# A nanobody against a bacterial MarR family protein

The starting design was a 113-residue nanobody modeled against a bacterial MarR family protein. All structures and binding outcomes described here were computed predictions, not measurements.

Target sequence: MAWGFLTNHAQALLCIADDPGIRLREIATTLGITERAAFGIVTDLVEAGYVVKDKNGRRNRYNVQSDKPLPEALLRQRTVGELVHLLAHTDLETHDQA

Starting nanobody: EVQLVESGGGVVQPGGSLRLSCVASRIDFSKTIMAWYRQTPGNQRDWLATIEPDGSTLYADSVKGRFTVSRDNAKNTVYLQMNSLRPEDTALYYCRDFTSGYWGQGTLVTVSS

Computed backbone of the complex, before any changes:
Amino acid sequence: MAWGFLTNHAQALLCIADDPGIRLREIATTLGITERAAFGIVTDLVEAGYVVKDKNGRRNRYNVQSDKPLPEALLRQRTVGELVHLLAHTDLETHDQA
Amino acid sequence: EVQLVESGGGVVQPGGSLRLSCVASRIDFSKTIMAWYRQTPGNQRDWLATIEPDGSTLYADSVKGRFTVSRDNAKNTVYLQMNSLRPEDTALYYCRDFTSGYWGQGTLVTVSS
Repeated sequence: MAWGFLTNHAQALLCIADDPGIRLREIATTLGITERAAFGIVTDLVEAGYVVKDKNGRRNRYNVQSDKPLPEALLRQRTVGELVHLLAHTDLETHDQA
Repeated sequence: EVQLVESGGGVVQPGGSLRLSCVASRIDFSKTIMAWYRQTPGNQRDWLATIEPDGSTLYADSVKGRFTVSRDNAKNTVYLQMNSLRPEDTALYYCRDFTSGYWGQGTLVTVSS
């Protein structure tokens, strides 16, 4: 398929939501993009505040900012958390089974 | 604030090698992503390589196979080993701490005969 519905930024965000410890090379491989593009995309997400690097832990972990509104004007009433819930394989947080 | 100091630049002939160093202070270096960039006059800084805390690396295609990034967490230092240097590698080389976004002052590499 020559095109898709989601930008590489959205797809990278979903990869990070599914695996918060994902390596940058793995993002590049999964999306079929160059390593330059993968690093640039993750840099964009961090600088815009959609992803924050976790300071605690032994791995390079990322935290997706679920409450942030989507950046597109048409979608601003929706949040990152809603996007991830719809499309990712894993919720941003583990469900409490209590 | 974060301080980054690059060193190891100099003049080298085509085909030669240099090892650049970047010493970081006032950051938790063992948990930070470090990157190398270079800049030629009149151009934006161009990304070259990134190294993650666990040692995983990423390279621009233009330098893959010639440049190697590494880190020494005990010395708060990231390195760029540059081999098979070409005249087009002449530039000011910077390191950057991904988390803070701070830049070093740069170290000049000149590749000419």

Numbering is sequential along each chain and follows no antibody scheme. Residues belong to the binder unless identified as the target's.

The interface centered on the target's helical Phe39, surrounded by the binder's Ala35, Trp47, Thr50, Leu58 and Phe98. Salt bridges bordered this patch: framework Asp46 and Lys64 paired with target Arg36 and Glu35, CDR2 Asp54 with target Arg23, and CDR3 Arg96 with target Glu47. CDR1 lay against target Lys53.

Each trial modified the best design so far, called the parent sequence.

## Trial 1: isoleucine 33 to tyrosine, threonine 57 to alanine

For the Tyr33/Ala57 variant, predicted binding deteriorated sharply. Ile33 had rested against target Lys53, and Thr57 had made a backbone hydrogen bond to target Arg25. No reliable pose emerged. Since alanine retains that backbone, crowding by tyrosine was a plausible but unproven cause.

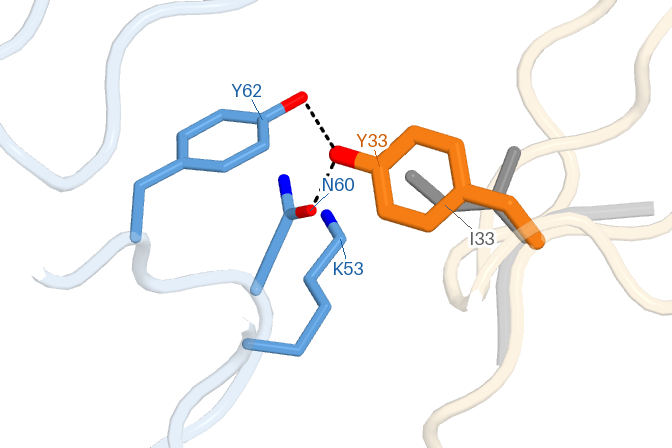
Isoleucine 33 to tyrosine near target Lys53, Asn60 and Tyr62, with the old side chain gray, the new orange and target residues blue. Here and below, any dashes link polar atoms that lie close in one sampled model; only those that persist from model to model count as bonds in the text.

## Trial 2: isoleucine 33 to glutamine, leucine 58 to tyrosine

Carrying Gln33 and Tyr58, the nanobody was predicted to bind far more weakly than the parent sequence. Leu58 had fitted among target Leu24, Arg25, Glu35 and Phe39, where a ring may have been too large, while glutamine made position 33 polar. The variant's placement was uncertain.

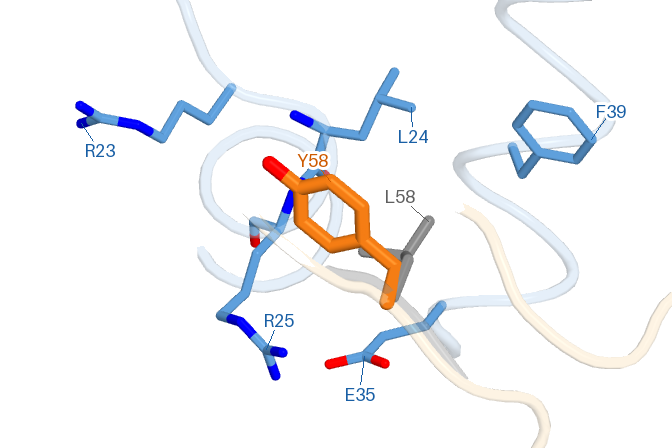
Leucine 58 to tyrosine, overlaid on the parent pose near target Leu24, Arg25, Glu35 and Phe39.

## Trial 3: proline 53 to alanine, tyrosine 59 to proline, arginine 96 to asparagine

These substitutions were highly unfavorable for predicted binding and left no dependable pose. Asparagine could not preserve Arg96's salt bridge to target Glu47, and proline, lacking an amide hydrogen, may have disrupted position 59's backbone bond to target Glu35. Pro53 had only grazed the target.

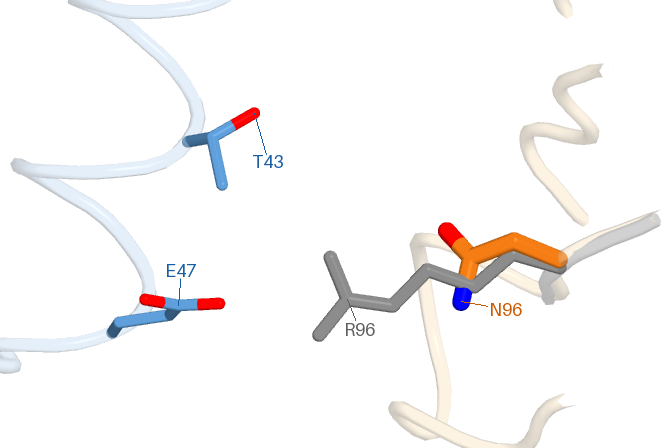
Arginine 96 to asparagine, overlaid on the parent pose near target Thr43 and Glu47.

## Trial 4: leucine 58 to isoleucine

The Ile58 variant, set against the parent sequence, was a stronger predicted binder and was carried forward. Both isomers touched target Leu24, Arg25, Glu35 and Phe39, so the contacts did not explain the gain.

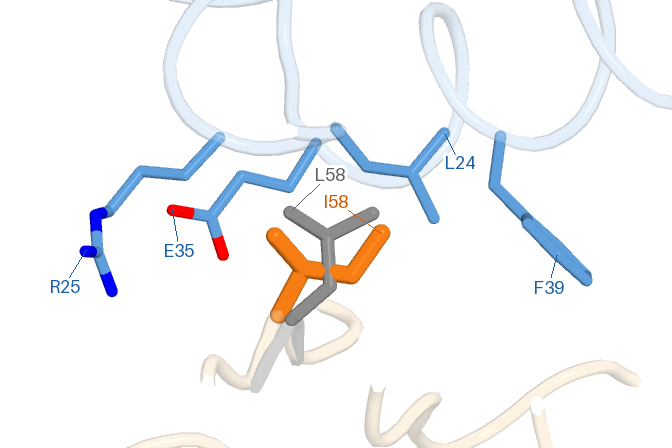
Leucine 58 to isoleucine among target Leu24, Arg25, Glu35 and Phe39.

## Trial 5: glutamate 52 to aspartate, threonine 57 to tryptophan, phenylalanine 98 to leucine

For this variant, computed binding fell steeply, and its position was unresolved. Glu52 had hydrogen-bonded to the backbone of target Leu24, while Phe98 had covered target Phe39, Val42, Thr43 and Val46. Their smaller replacements may have fallen short, and tryptophan added bulk beside target Arg25.

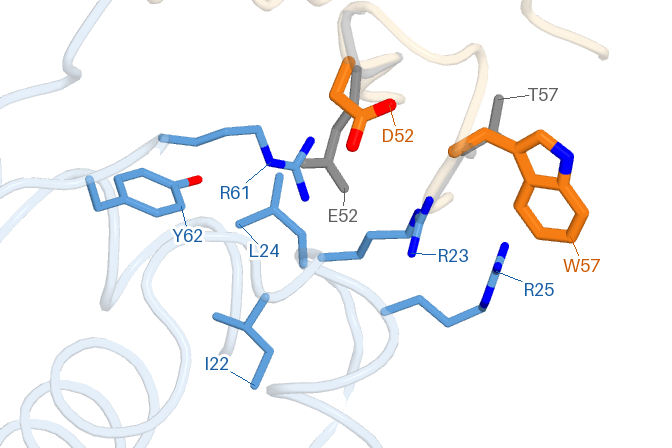
Glutamate 52 to aspartate and threonine 57 to tryptophan, overlaid on the parent pose near target Arg23, Leu24 and Arg25.

## Trial 6: proline 53 to serine, tyrosine 59 to serine, threonine 99 to tryptophan

Carrying Ser53, Ser59 and Trp99, the nanobody was predicted to bind more strongly, and all three were retained. In CDR3, Thr99 had merely brushed target Lys53, whereas Trp99 lay against target Val46, Val52, Lys53 and Tyr62, a largely nonpolar surface suited to an indole ring.

Ser59 kept the backbone bond to target Glu35, position 53 still made no persistent contact, and Ile33 lost its packing against target Lys53. Tryptophan was the likeliest source of the gain, although it was not tested alone.

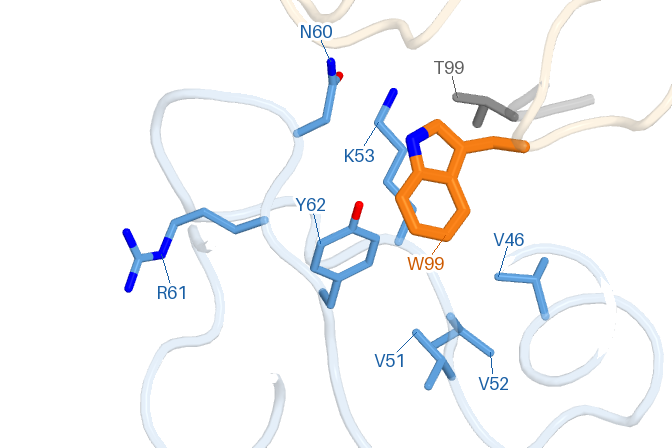
Threonine 99 to tryptophan beside target Val46, Val52, Lys53 and Tyr62.

## Trial 7: lysine 31 to serine, isoleucine 58 to leucine

This pair was favorable for predicted binding and entered the parent sequence. Lys31 had skimmed target Lys53, Asn56 and Gly57. Ser31 hydrogen-bonded to that lysine, perhaps also relieving repulsion between positive charges.

The restored Leu58 touched target Leu24 and Glu35 but no longer Arg25 or Phe39, while the binder's Ala35 regained contact with target Phe39. Since isoleucine had earlier outperformed leucine, serine plausibly supplied the benefit, though the effects were not separated.

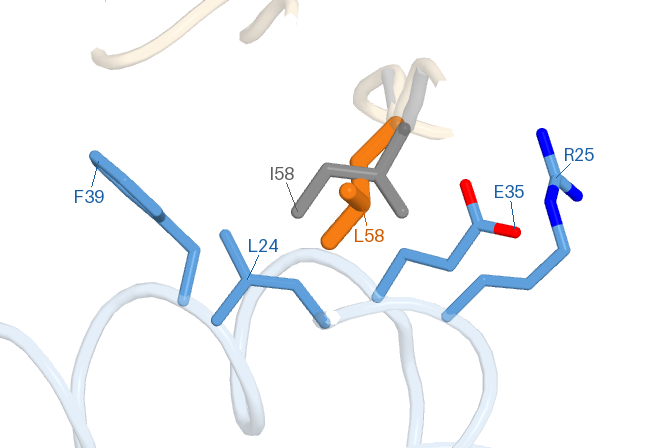
Isoleucine 58 to leucine near target Leu24, Arg25, Glu35 and Phe39.

## Trial 8: threonine 50 to proline

The Pro50 variant, set against the parent sequence, was a much weaker predicted binder. Thr50 had touched target Phe39, and proline also reached target Leu24 and Arg36, but the pose shifted. The Asp46 salt bridge, Ser31's bond to target Lys53 and Trp47's contact with target Glu35 disappeared. New contacts from Ser31, Ile33 and Ser53 to target Asn60, Leu24 and Arg23, respectively, apparently did not compensate.

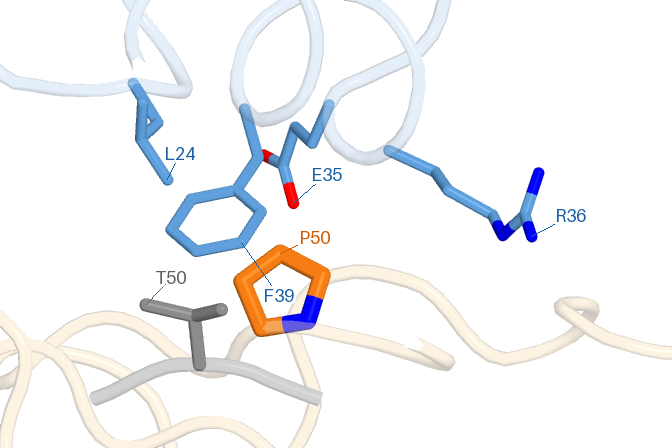
Threonine 50 to proline near target Leu24, Glu35, Arg36 and Phe39.

## Trial 9: threonine 50 to phenylalanine, serine 59 to lysine

For the Phe50/Lys59 variant, modeled binding worsened greatly. Phe50 reached target Leu24 and Glu35 as well as Phe39, but Lys59 lost the backbone bond to target Glu35. The Asp46 salt bridge also broke, Ala35 left target Phe39, and Trp47 left target Glu35. The ring may have wedged its neighbors away.

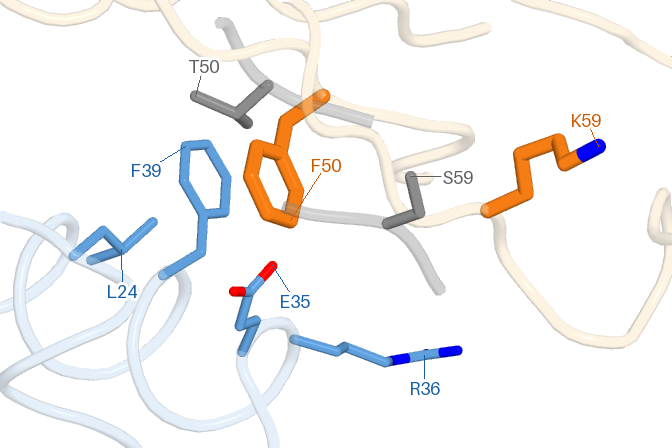
Threonine 50 to phenylalanine and serine 59 to lysine near target Leu24, Glu35, Arg36 and Phe39.

## Trial 10: serine 31 to lysine, glutamate 52 to asparagine, phenylalanine 98 to leucine

Carrying these substitutions, the nanobody was expected to bind far more weakly and could not be placed reliably. Glu52 by now formed a salt bridge with target Arg23 and hydrogen bonds with target Leu24 and Asn60. Asparagine removed its charge, Leu98 offered the target helix less surface, and Lys31 replaced the serine bonded to target Lys53.

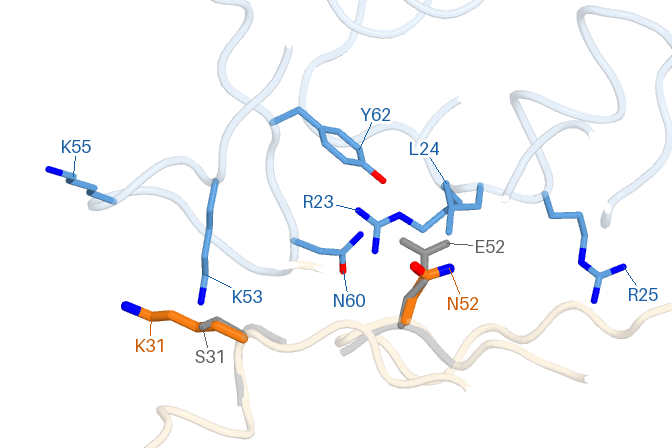
Glutamate 52 to asparagine and serine 31 to lysine, overlaid on the parent pose near target Arg23, Leu24, Lys53 and Asn60.

## Trial 11: aspartate 28 to threonine, serine 30 to asparagine, aspartate 54 to valine

This combination was strongly unfavorable for computed binding. Asp28 and Ser30 had made little or no target contact, so losing Asp54's salt bridge to target Arg23 seemed the likeliest cause, although no trustworthy pose confirmed it.

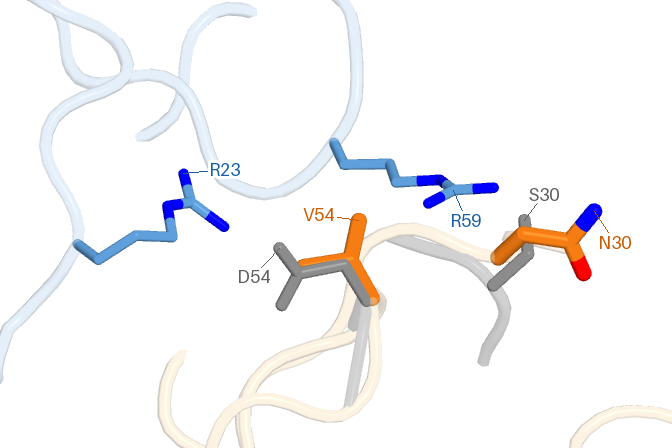
Aspartate 54 to valine and serine 30 to asparagine, overlaid on the parent pose near target Arg23 and Arg59.

## Trial 12: isoleucine 33 to tyrosine, glutamate 52 to asparagine, tryptophan 99 to asparagine

This variant, set against the parent sequence, was a far weaker predicted binder with no settled pose. It gave up Trp99's broad nonpolar face and Glu52's charge, and enlarged residue 33 beside target Asn60. Any of these could have contributed.

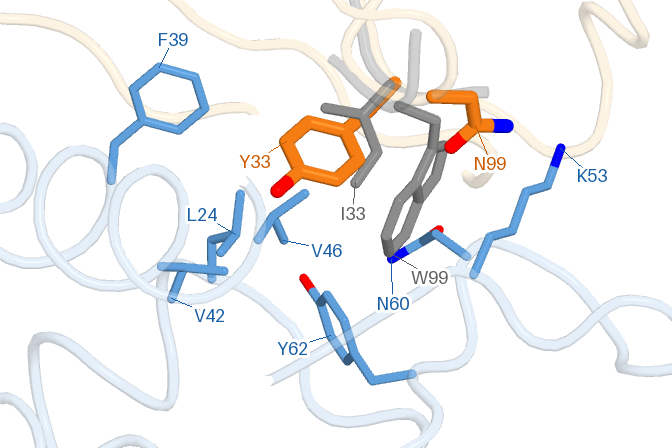
Tryptophan 99 to asparagine and isoleucine 33 to tyrosine, overlaid on the parent pose near target Val46, Lys53, Asn60 and Tyr62.

## Trial 13: isoleucine 33 to aspartate, glutamate 52 to isoleucine, threonine 57 to tyrosine

For this variant, predicted binding declined severely, and its contacts were uncertain. Isoleucine could reproduce none of Glu52's polar side-chain bonds. Asp33 put a charge where isoleucine had met target Asn60, and Tyr57 added a ring where the backbone had bonded to target Arg25.

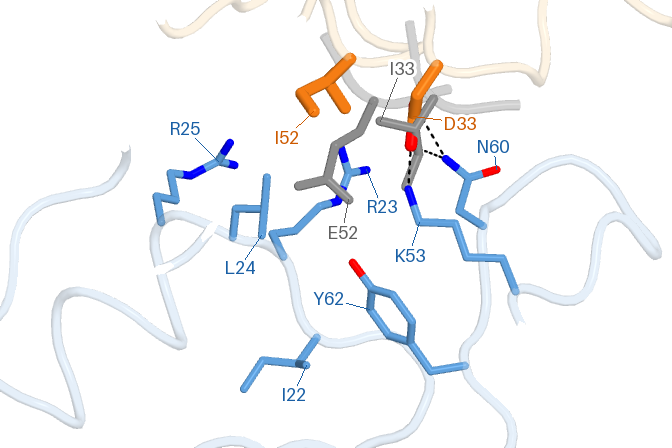
Glutamate 52 to isoleucine and isoleucine 33 to aspartate near target Arg23, Leu24, Lys53 and Asn60.

## Trial 14: glutamate 52 to tryptophan, serine 56 to lysine, serine 59 to arginine

Carrying Trp52, Lys56 and Arg59, the nanobody was predicted to bind much less well and lacked a convincing pose. Removing an acid and adding a lysine near target Arg23 may have turned attraction into repulsion. Ser59 had engaged target Glu35 through its backbone, so arginine offered no assured benefit.

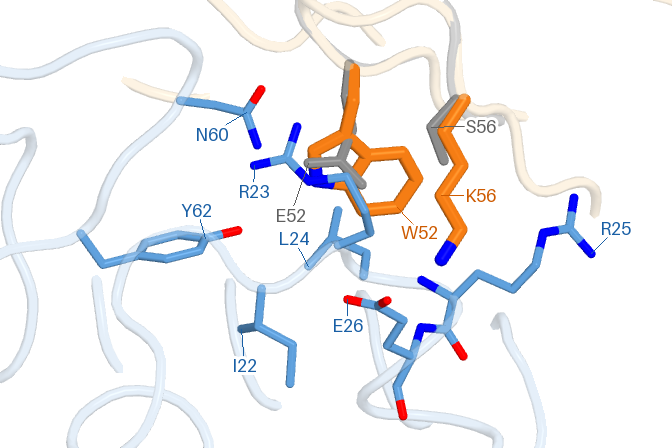
Glutamate 52 to tryptophan and serine 56 to lysine, overlaid on the parent pose near target Arg23, Leu24 and Arg25.

## Trial 15: threonine 50 to isoleucine

This single substitution was highly unfavorable for predicted binding. Ile50 kept the contact with target Phe39 and added target Leu24, while Ala35 lost touch with that phenylalanine. These modest changes hardly explained so large a loss. Like proline and phenylalanine, however, isoleucine lacks a hydroxyl, suggesting that the site favored a small, polar residue.

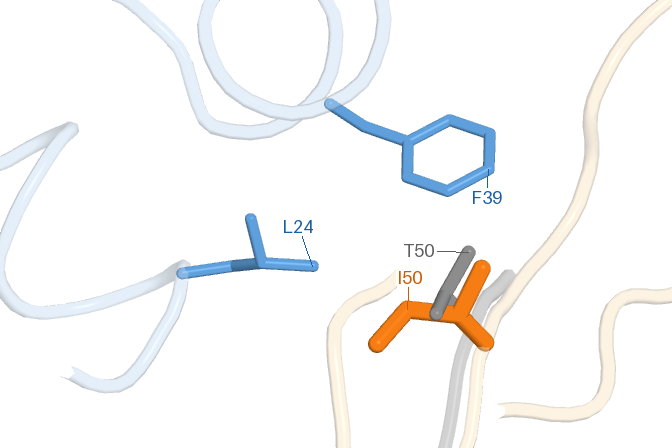
Threonine 50 to isoleucine beside target Leu24 and Phe39.

## Trial 16: isoleucine 33 to serine, threonine 57 to histidine, arginine 96 to leucine

Set against the parent sequence, this variant was a much poorer predicted binder of uncertain orientation. Leu96 could not form the salt bridge to target Glu47, Ser33 offered target Asn60 less surface, and His57 may have disturbed the backbone bond to target Arg25.

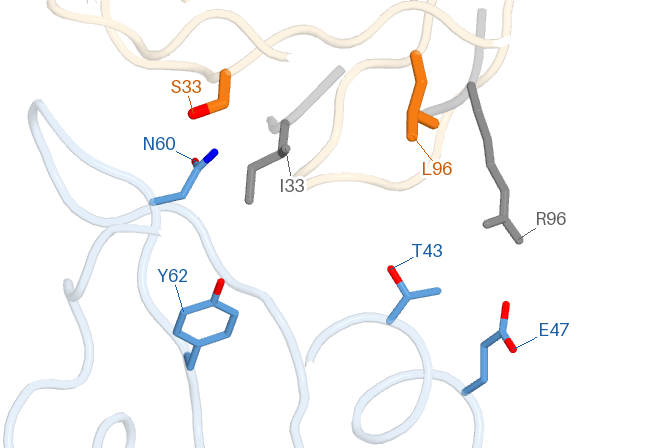
Isoleucine 33 to serine and arginine 96 to leucine near target Thr43, Glu47, Asn60 and Tyr62.

## Trial 17: aspartate 54 to threonine, serine 59 to tyrosine

For the Thr54/Tyr59 variant, computed binding deteriorated greatly, with no reliable pose. Tyr59 had supported the backbone bond to target Glu35 in the starting design, so suspicion fell on losing Asp54's pairing with target Arg23.

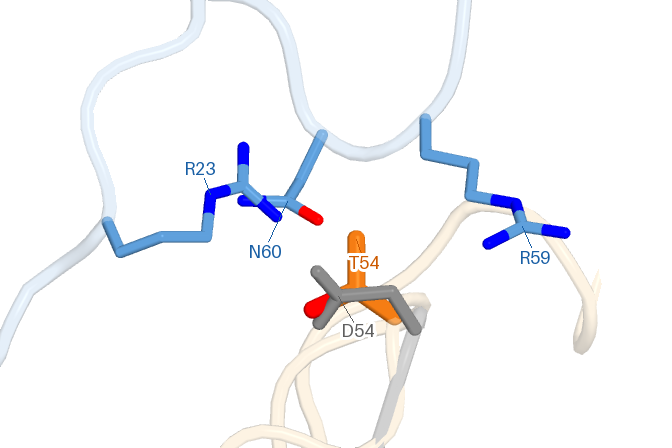
Aspartate 54 to threonine, overlaid on the parent pose near target Arg23, Arg59 and Asn60.

## Trial 18: serine 53 to threonine, aspartate 54 to phenylalanine

Carrying Thr53 and Phe54, the nanobody was predicted to bind far more weakly, and its placement was unresolved. Ser53 had only grazed target Asn60 and changed conservatively. Removing the acid facing target Arg23 was again the more plausible cause.

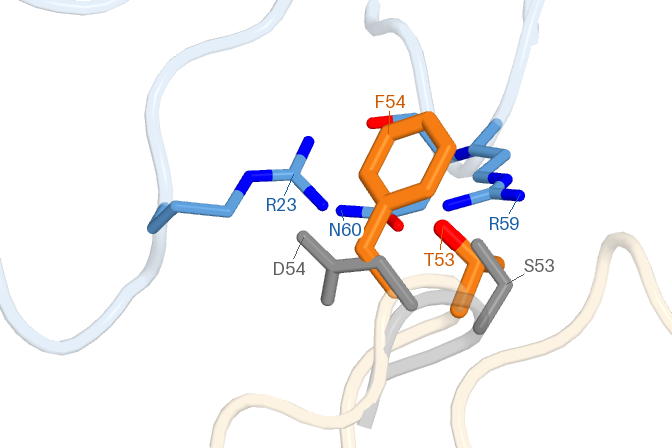
Aspartate 54 to phenylalanine and serine 53 to threonine, overlaid on the parent pose near target Arg23, Arg59 and Asn60.

## The final design

The best design came from trial 7, with a confidently modeled interface and far better predicted binding than the start. It carried lysine 31 to serine, proline 53 to serine, tyrosine 59 to serine and threonine 99 to tryptophan. Position 58 had returned to leucine.

Final nanobody: EVQLVESGGGVVQPGGSLRLSCVASRIDFSSTIMAWYRQTPGNQRDWLATIESDGSTLSADSVKGRFTVSRDNAKNTVYLQMNSLRPEDTALYYCRDFWSGYWGQGTLVTVSS

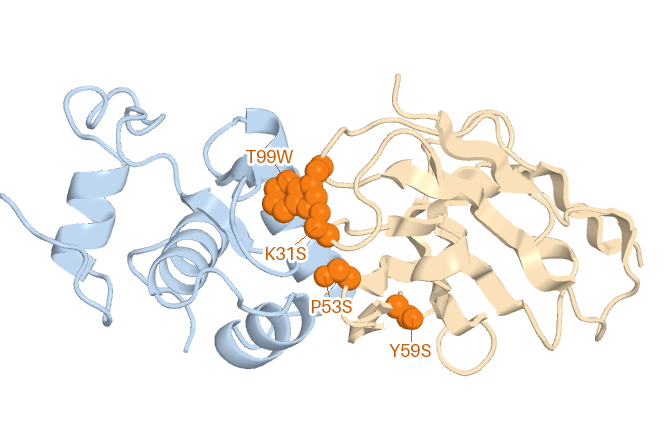
The final complex, with the target pale blue, the binder pale orange and side chains differing from the start as orange spheres.

## What this target wants from a binder

The predictions favored a nonpolar center with charge-matched edges. Aromatic Trp47 and Phe98, with small Ala35 and Thr50, enclosed target Phe39. Trp99 extended the packing toward target Val52 and Tyr62, and position 58 suited leucine or isoleucine.

At the edges, the favored design placed acids at 52 and 54 against target Arg23 and at 46 against target Arg36, with bases at 64 and 96 against target Glu35 and Glu47. Serine at 31 hydrogen-bonded to target Lys53, while positions 57 and 59 contributed through their backbones.

The predictions argued most directly against proline or larger hydrophobic residues at 50, even when these added contacts. Every variant replacing Ile33, Glu52, Asp54, Thr57, Arg96 or Phe98 also fared far worse, which favored preserving them, although each was changed only alongside other substitutions.